Mutating a minibinder against molybdopterin synthase

The target was the catalytic subunit of molybdopterin synthase from a Planctomycetota bacterium.

Target sequence: MASPSSPLRIRHARIHDGPLRGDLVSPAALIAPGHGALTSFLGVVRDHSRGRTVTALHYECYRPMAQKVLAALIDESAARFDRDLSASIVHGLGPMVPGDVALAIHVGSAHRAAALDACRHLIERIKQDLPMWKRERSADGTDAWLAGS

Starting binder sequence: DEEEEEEEAIAKFVSKVLKHLIKEFGKDHPILRLVQARVEKAKKEGENIEELAEGLEEVVDEYAEEEEQ

All structures and effects on binding described here came from computation, not experiment.

The first mutant carried K19N and E24Y, both in binder helix 1, and was predicted to be deleterious. K19 had formed a salt bridge with target D129, and E24 had grazed target K68. The mutant could not be placed reliably on the target, perhaps because neutral asparagine cannot supply that charge pair. The starting design remained the template, the best sequence to date and the one to receive the next mutations.

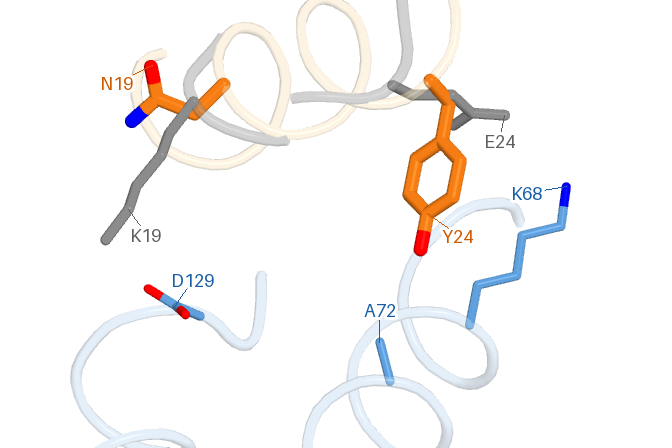
Binder mutations K19N and E24Y, with old side chains in gray, new ones in orange, and target K68, A72 and D129 in blue. Here and below, any dashes link polar atoms that lie close in one sampled model; the discussion ignores those that don't recur across predictions.

E6F with A9M, earlier in the same helix, was predicted to be deleterious. E6 had rested against target W145 and A9 against target L146. Larger hydrophobic side chains might seem suited to such neighbors, but the docking became uncertain, possibly for lack of room.

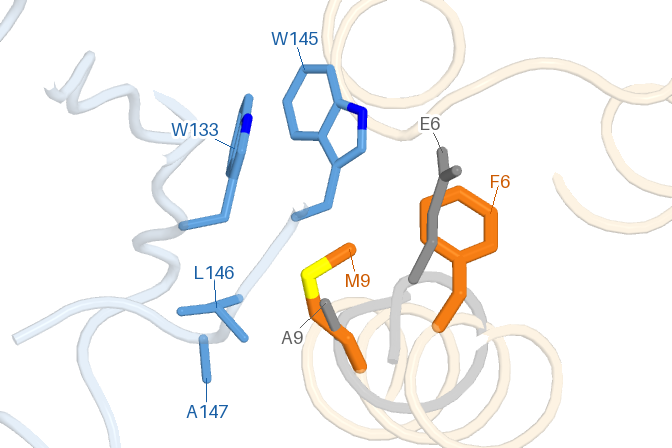
E6F and A9M near target W133, W145, L146 and A147.

For F13Y with H20F, both in helix 1, the prediction was strongly beneficial. Y13 kept the contacts of F13 with target P131 and W133, gave up Y62 and added M132. H20 had touched target M65, whereas F20 also reached K68 and V69. A nonpolar ring plausibly suited this greasy helical patch better than histidine, although the two mutations could not be credited separately. This mutant became the template.

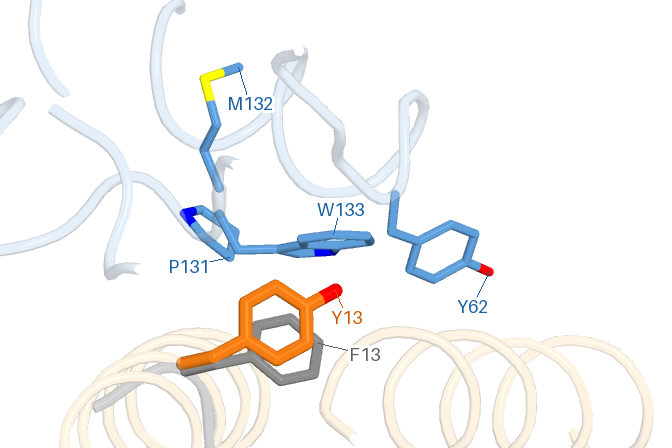
F13Y beside target Y62, P131, M132 and W133.

Y13L with K23R was predicted to be strongly deleterious. Y13 had lain against target P131, M132 and W133, while K23, further along helix 1, had paired with target E76. No trustworthy complex emerged. Since arginine keeps the positive charge, loss of the flat aromatic ring was the likelier cause.

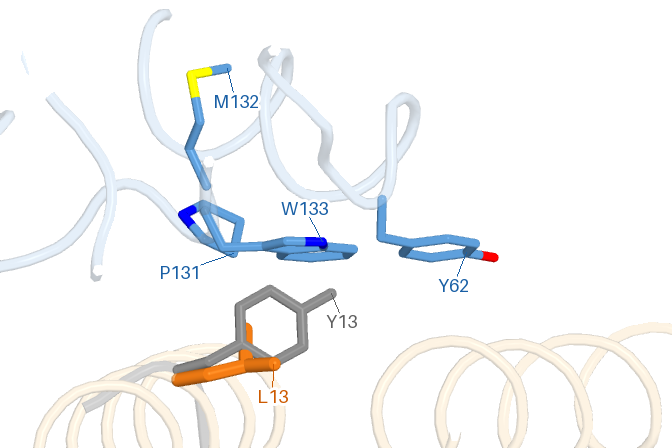
Y13L beside target Y62, P131, M132 and W133.

A strongly deleterious effect was predicted for A9F with E50W. A9 had contacted target L146, and E50, in binder helix 3, had by now settled against target W133. The mutant's position was unresolved. As with methionine earlier, a large residue at position 9 may have crowded the target strand, though each time a second mutation could have been responsible.

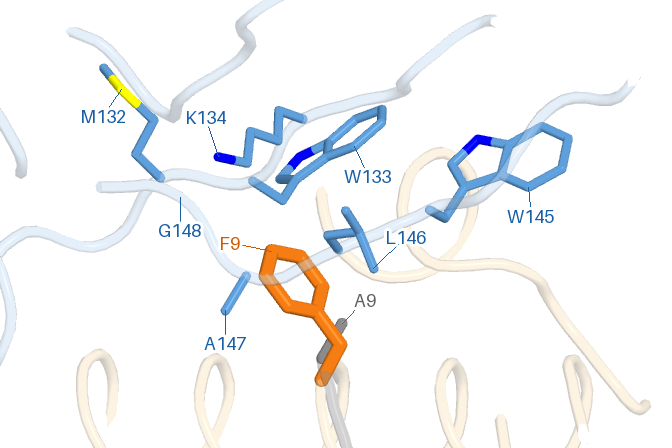
A9F near target W133, W145, L146 and A147, with the mutant overlaid on the template's pose.

Combining F20L with D61E was predicted to be strongly deleterious. F20 had covered target M65, K68 and V69, and D61 in helix 3 had hydrogen-bonded to target Y62. The new contacts could not be read with confidence. Glutamate preserves the carboxylate, so suspicion fell on leucine, which is hydrophobic but lacks a broad ring face.

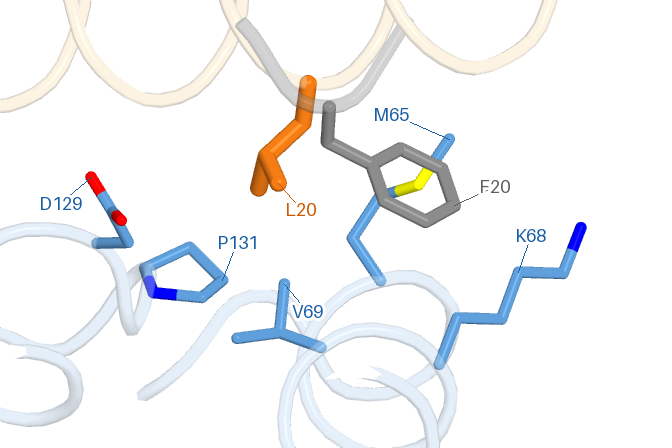
F20L near target M65, K68, V69 and P131.

The helix 1 mutations E6R and K16R were together predicted to be deleterious. R6 did not maintain the contact E6 had made with target W145. K16 had hydrogen-bonded to the backbone of target K127 and L130, and R16 bonded to K127 and Q128 instead. Binder E2 also lost its salt bridge to target R52. The bulkier guanidinium group may have fitted this stretch of backbone less well, or the harm may have come from position 6.

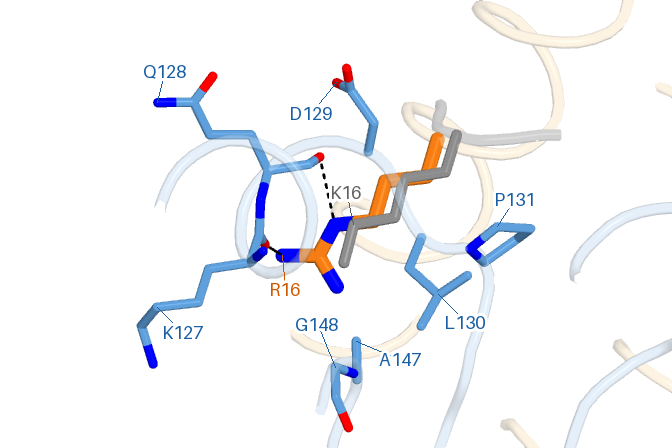
K16R beside target K127, Q128, D129, L130 and P131.

The triple mutant V17T, F20H, A53Y was predicted to be strongly deleterious. V17 and F20 had both leaned on target M65, while A53 in helix 3 had just brushed target W133. No dependable arrangement was found. Two more polar side chains probably suited the methionine patch poorly, and the added bulk of tyrosine may have contributed.

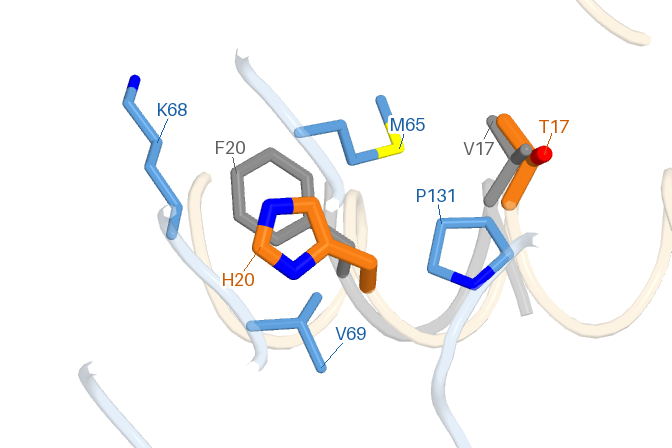
V17T and F20H near target M65, K68, V69 and P131.

With F20N and E57K, the predicted effect was strongly deleterious. The binder adopted a different pose, in which N20 had left the patch around target M65 and only skimmed K127 and Q128. E57 in helix 3 had lain against target Y62, but K57 sat near target R125, a like charge. Losing the ring may have removed an anchor for the original orientation.

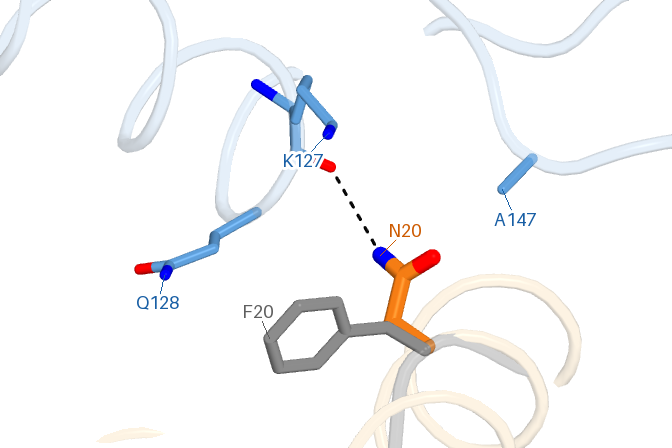
F20N near target K127, Q128 and A147, with the template overlaid on the mutant's pose.

V17L with E57W was predicted to be strongly deleterious. L17 still met target M65, and W57 touched target C61 as well as Y62. However, binder Y13 lost its contact with target M132, and binder K23 came near the positive target R125. The larger side chains may have nudged helix 1 out of its best fit.

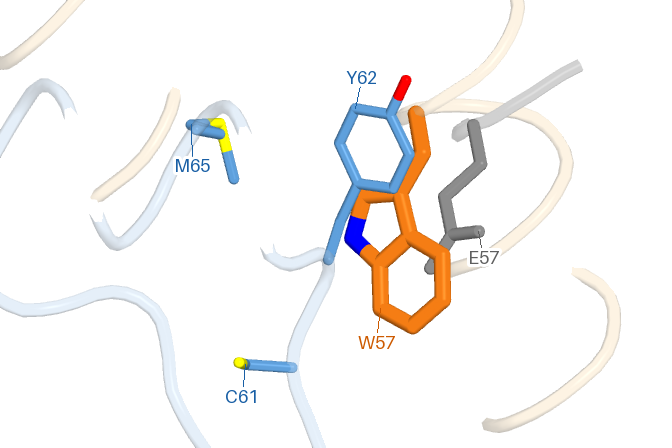
E57W beside target C61, Y62 and M65.

E57I with D61E, both in helix 3, was predicted to be beneficial. I57 kept the contact with target Y62, now through a wholly nonpolar side chain. E61 retained the hydrogen bond to that tyrosine and also lay against it, presumably thanks to its extra methylene. Both mutations entered the template. The result also suggested that F20L had been the main problem when it accompanied D61E.

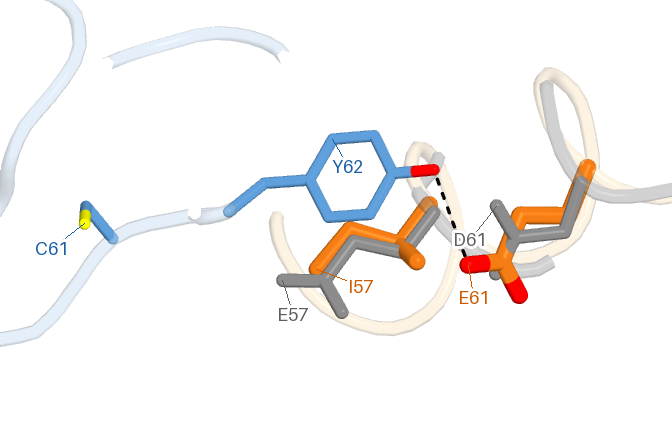
E57I and D61E beside target C61 and Y62.

The prediction for F20Y with I57F was strongly deleterious. Y20 still touched target M65, K68 and V69, and F57 still touched target Y62. Yet binder E61 lost its hydrogen bond to Y62, and binder E24 lost a salt bridge it had acquired with target K68. An extra hydroxyl at position 20 or a ring at 57 may have displaced these neighboring polar contacts.

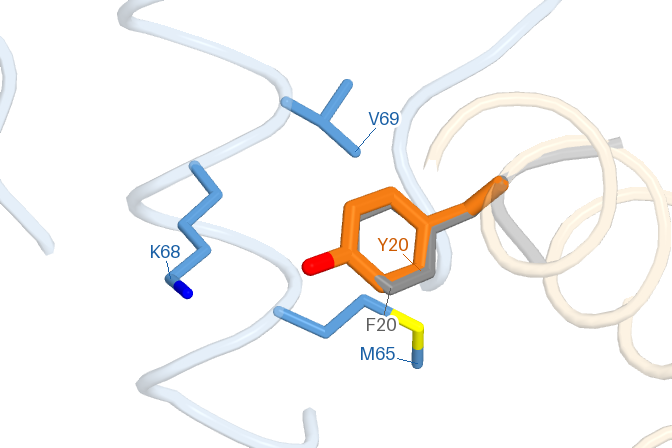
F20Y against target M65, K68 and V69.

K12E with A64L was predicted to be beneficial. In helix 1, K12 had scarcely reached target A147, whereas E12 sat against it. Position 64 in helix 3 made no lasting target contact with either side chain. Removing a positive charge near target K127 may have helped, but no new salt bridge appeared, and the contacts explained little. Both mutations were carried forward.

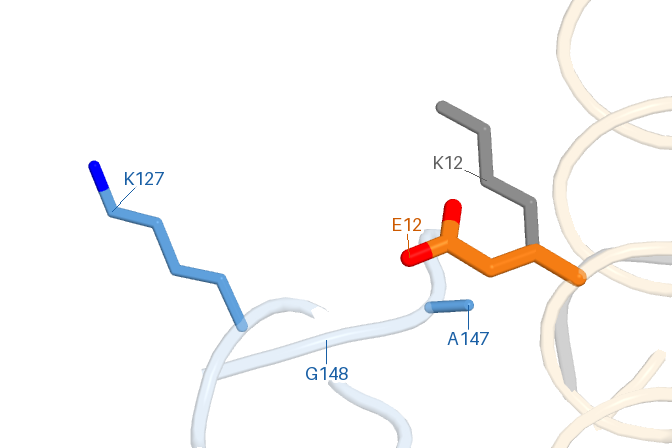
K12E near target K127, A147 and G148.

The reversal E12K, together with N48M in the loop before helix 3, was predicted to be deleterious. K12 again only grazed target A147, and M48 stayed as marginal to target W145 as N48 had been. Binder I49 lost touch with A147, and the hydrogen bond from binder E61 to target Y62 disappeared. This supported a preference for glutamate at position 12, without isolating it.

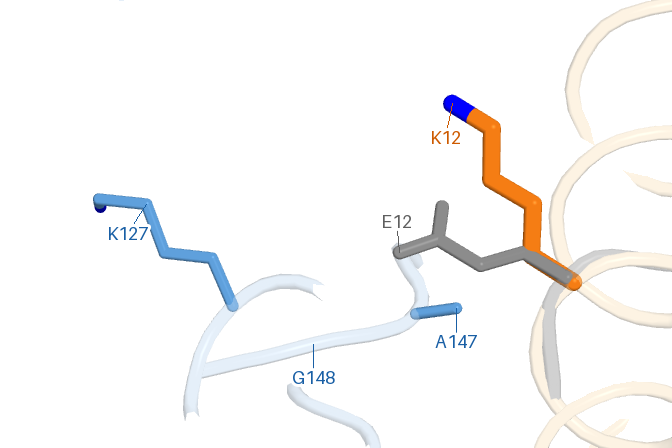
E12K near target K127, A147 and G148.

Pairing K16W with F20I was predicted to be strongly deleterious. K16 had hydrogen-bonded to the backbone of target K127 while running past Q128, D129 and P131, and F20 had covered the patch around target M65. The mutant had no credible docking. Tryptophan lacks lysine's slender, flexible reach and isoleucine lacks the ring, so either could have been responsible.

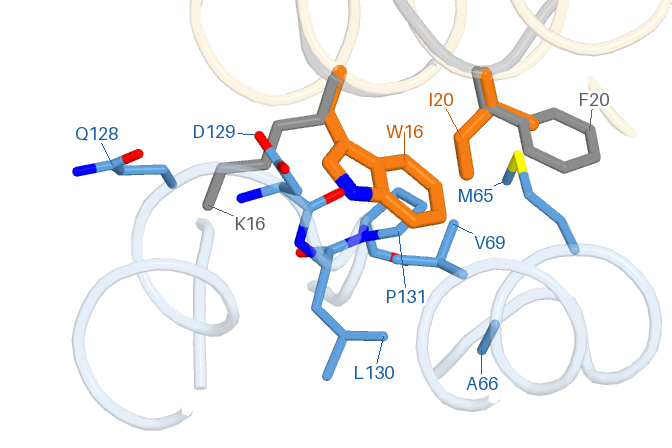
K16W and F20I near target M65, V69, Q128, D129 and P131, with the mutant overlaid on the template's pose.

F20M with I49V also had a strongly deleterious predicted effect. F20 had spanned target M65, K68 and V69, and I49 in helix 3 had contacted target W133, W145 and A147. The complex could not be modelled with confidence. Both replacements were hydrophobic, which suggested that shape and size mattered at one or both sites.

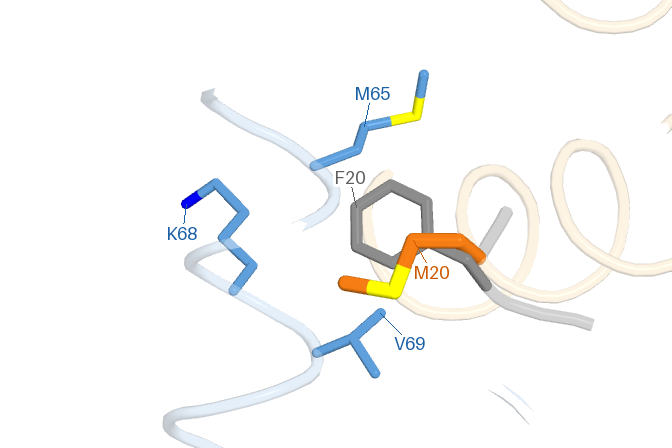
F20M near target M65, K68 and V69.

Restoring two starting residues, through Y13F and E61D, was predicted to be strongly deleterious. F13 touched target P131 and W133 but no longer M132, and binder I49 lost target A147. D61 kept both the hydrogen bond and the packing with target Y62. The contacts thus pointed more toward the missing hydroxyl at position 13, although no hydrogen bond had been seen for it.

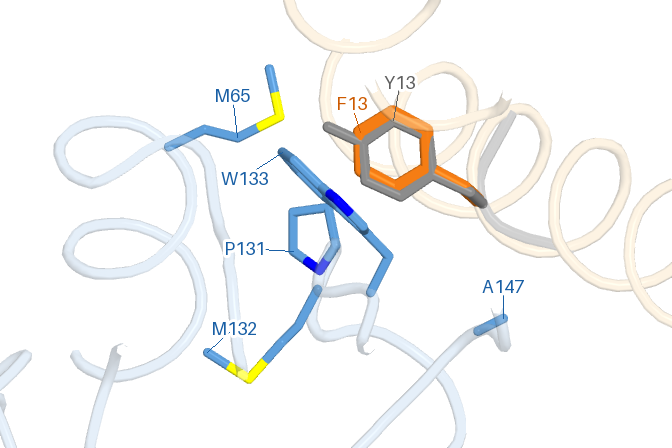
Y13F beside target M65, P131, M132, W133 and A147.

For S15R, H29S and E50K together, the predicted effect was beneficial. Position 15 in helix 1 and position 29 in a loop made no persistent target contact before or after. K50 kept the contact of E50 with target W145 and added a salt bridge to target E60. That charge pair was the most visible explanation, even though binder E54 now also lay near the negative E60. All three mutations joined the template.

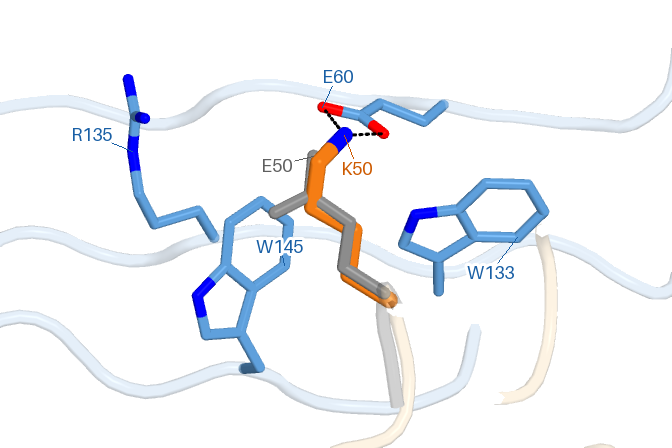
E50K near target E60, W133, R135 and W145.

This mutant was the best design overall, with a confidently modelled interface and much better predicted binding than the start. It carried K12E, F13Y, S15R, H20F, H29S, E50K, E57I, D61E and A64L.

Final binder sequence: DEEEEEEEAIAEYVRKVLKFLIKEFGKDSPILRLVQARVEKAKKEGENIKELAEGLIEVVEEYLEEEEQ

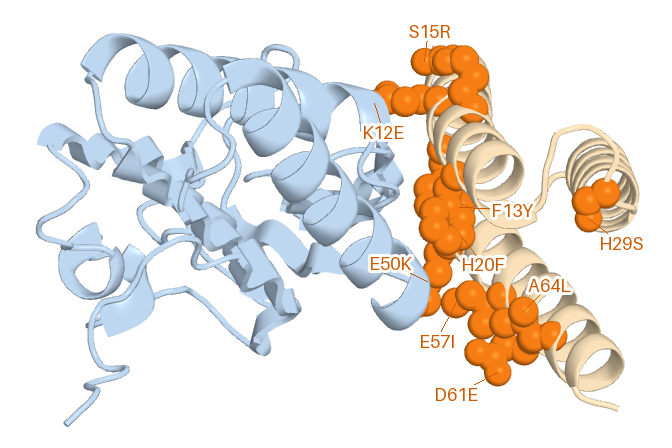
The final complex, with the target in pale blue, the binder in pale orange and side chains that differ from the start as orange spheres.

The predictions favored two aromatic anchors on binder helix 1: tyrosine at 13 against target P131, M132 and W133, and phenylalanine at 20 against target M65, K68 and V69. Every mutant that replaced Y13 or F20 was predicted to be strongly deleterious, though each carried other mutations too. Nearby, the favored design kept a small A9 against target L146, V17 against target M65, glutamate at 12 beside target A147, and a slender K16 reaching the target backbone at K127.

On helix 3, the predictions favored isoleucine at 49 against target W133 and W145, and isoleucine at 57 with glutamate at 61 around target Y62. Complementary charges completed the modelled interface, with binder E5, K19, K23, E24 and K50 pairing with target R50, D129, E76, K68 and E60, respectively. The changes to avoid, judging from mutations made in combination, were added bulk at 9, aromatic rings at 57, polar side chains at 17 or 20, and even conservative substitutions at either anchor.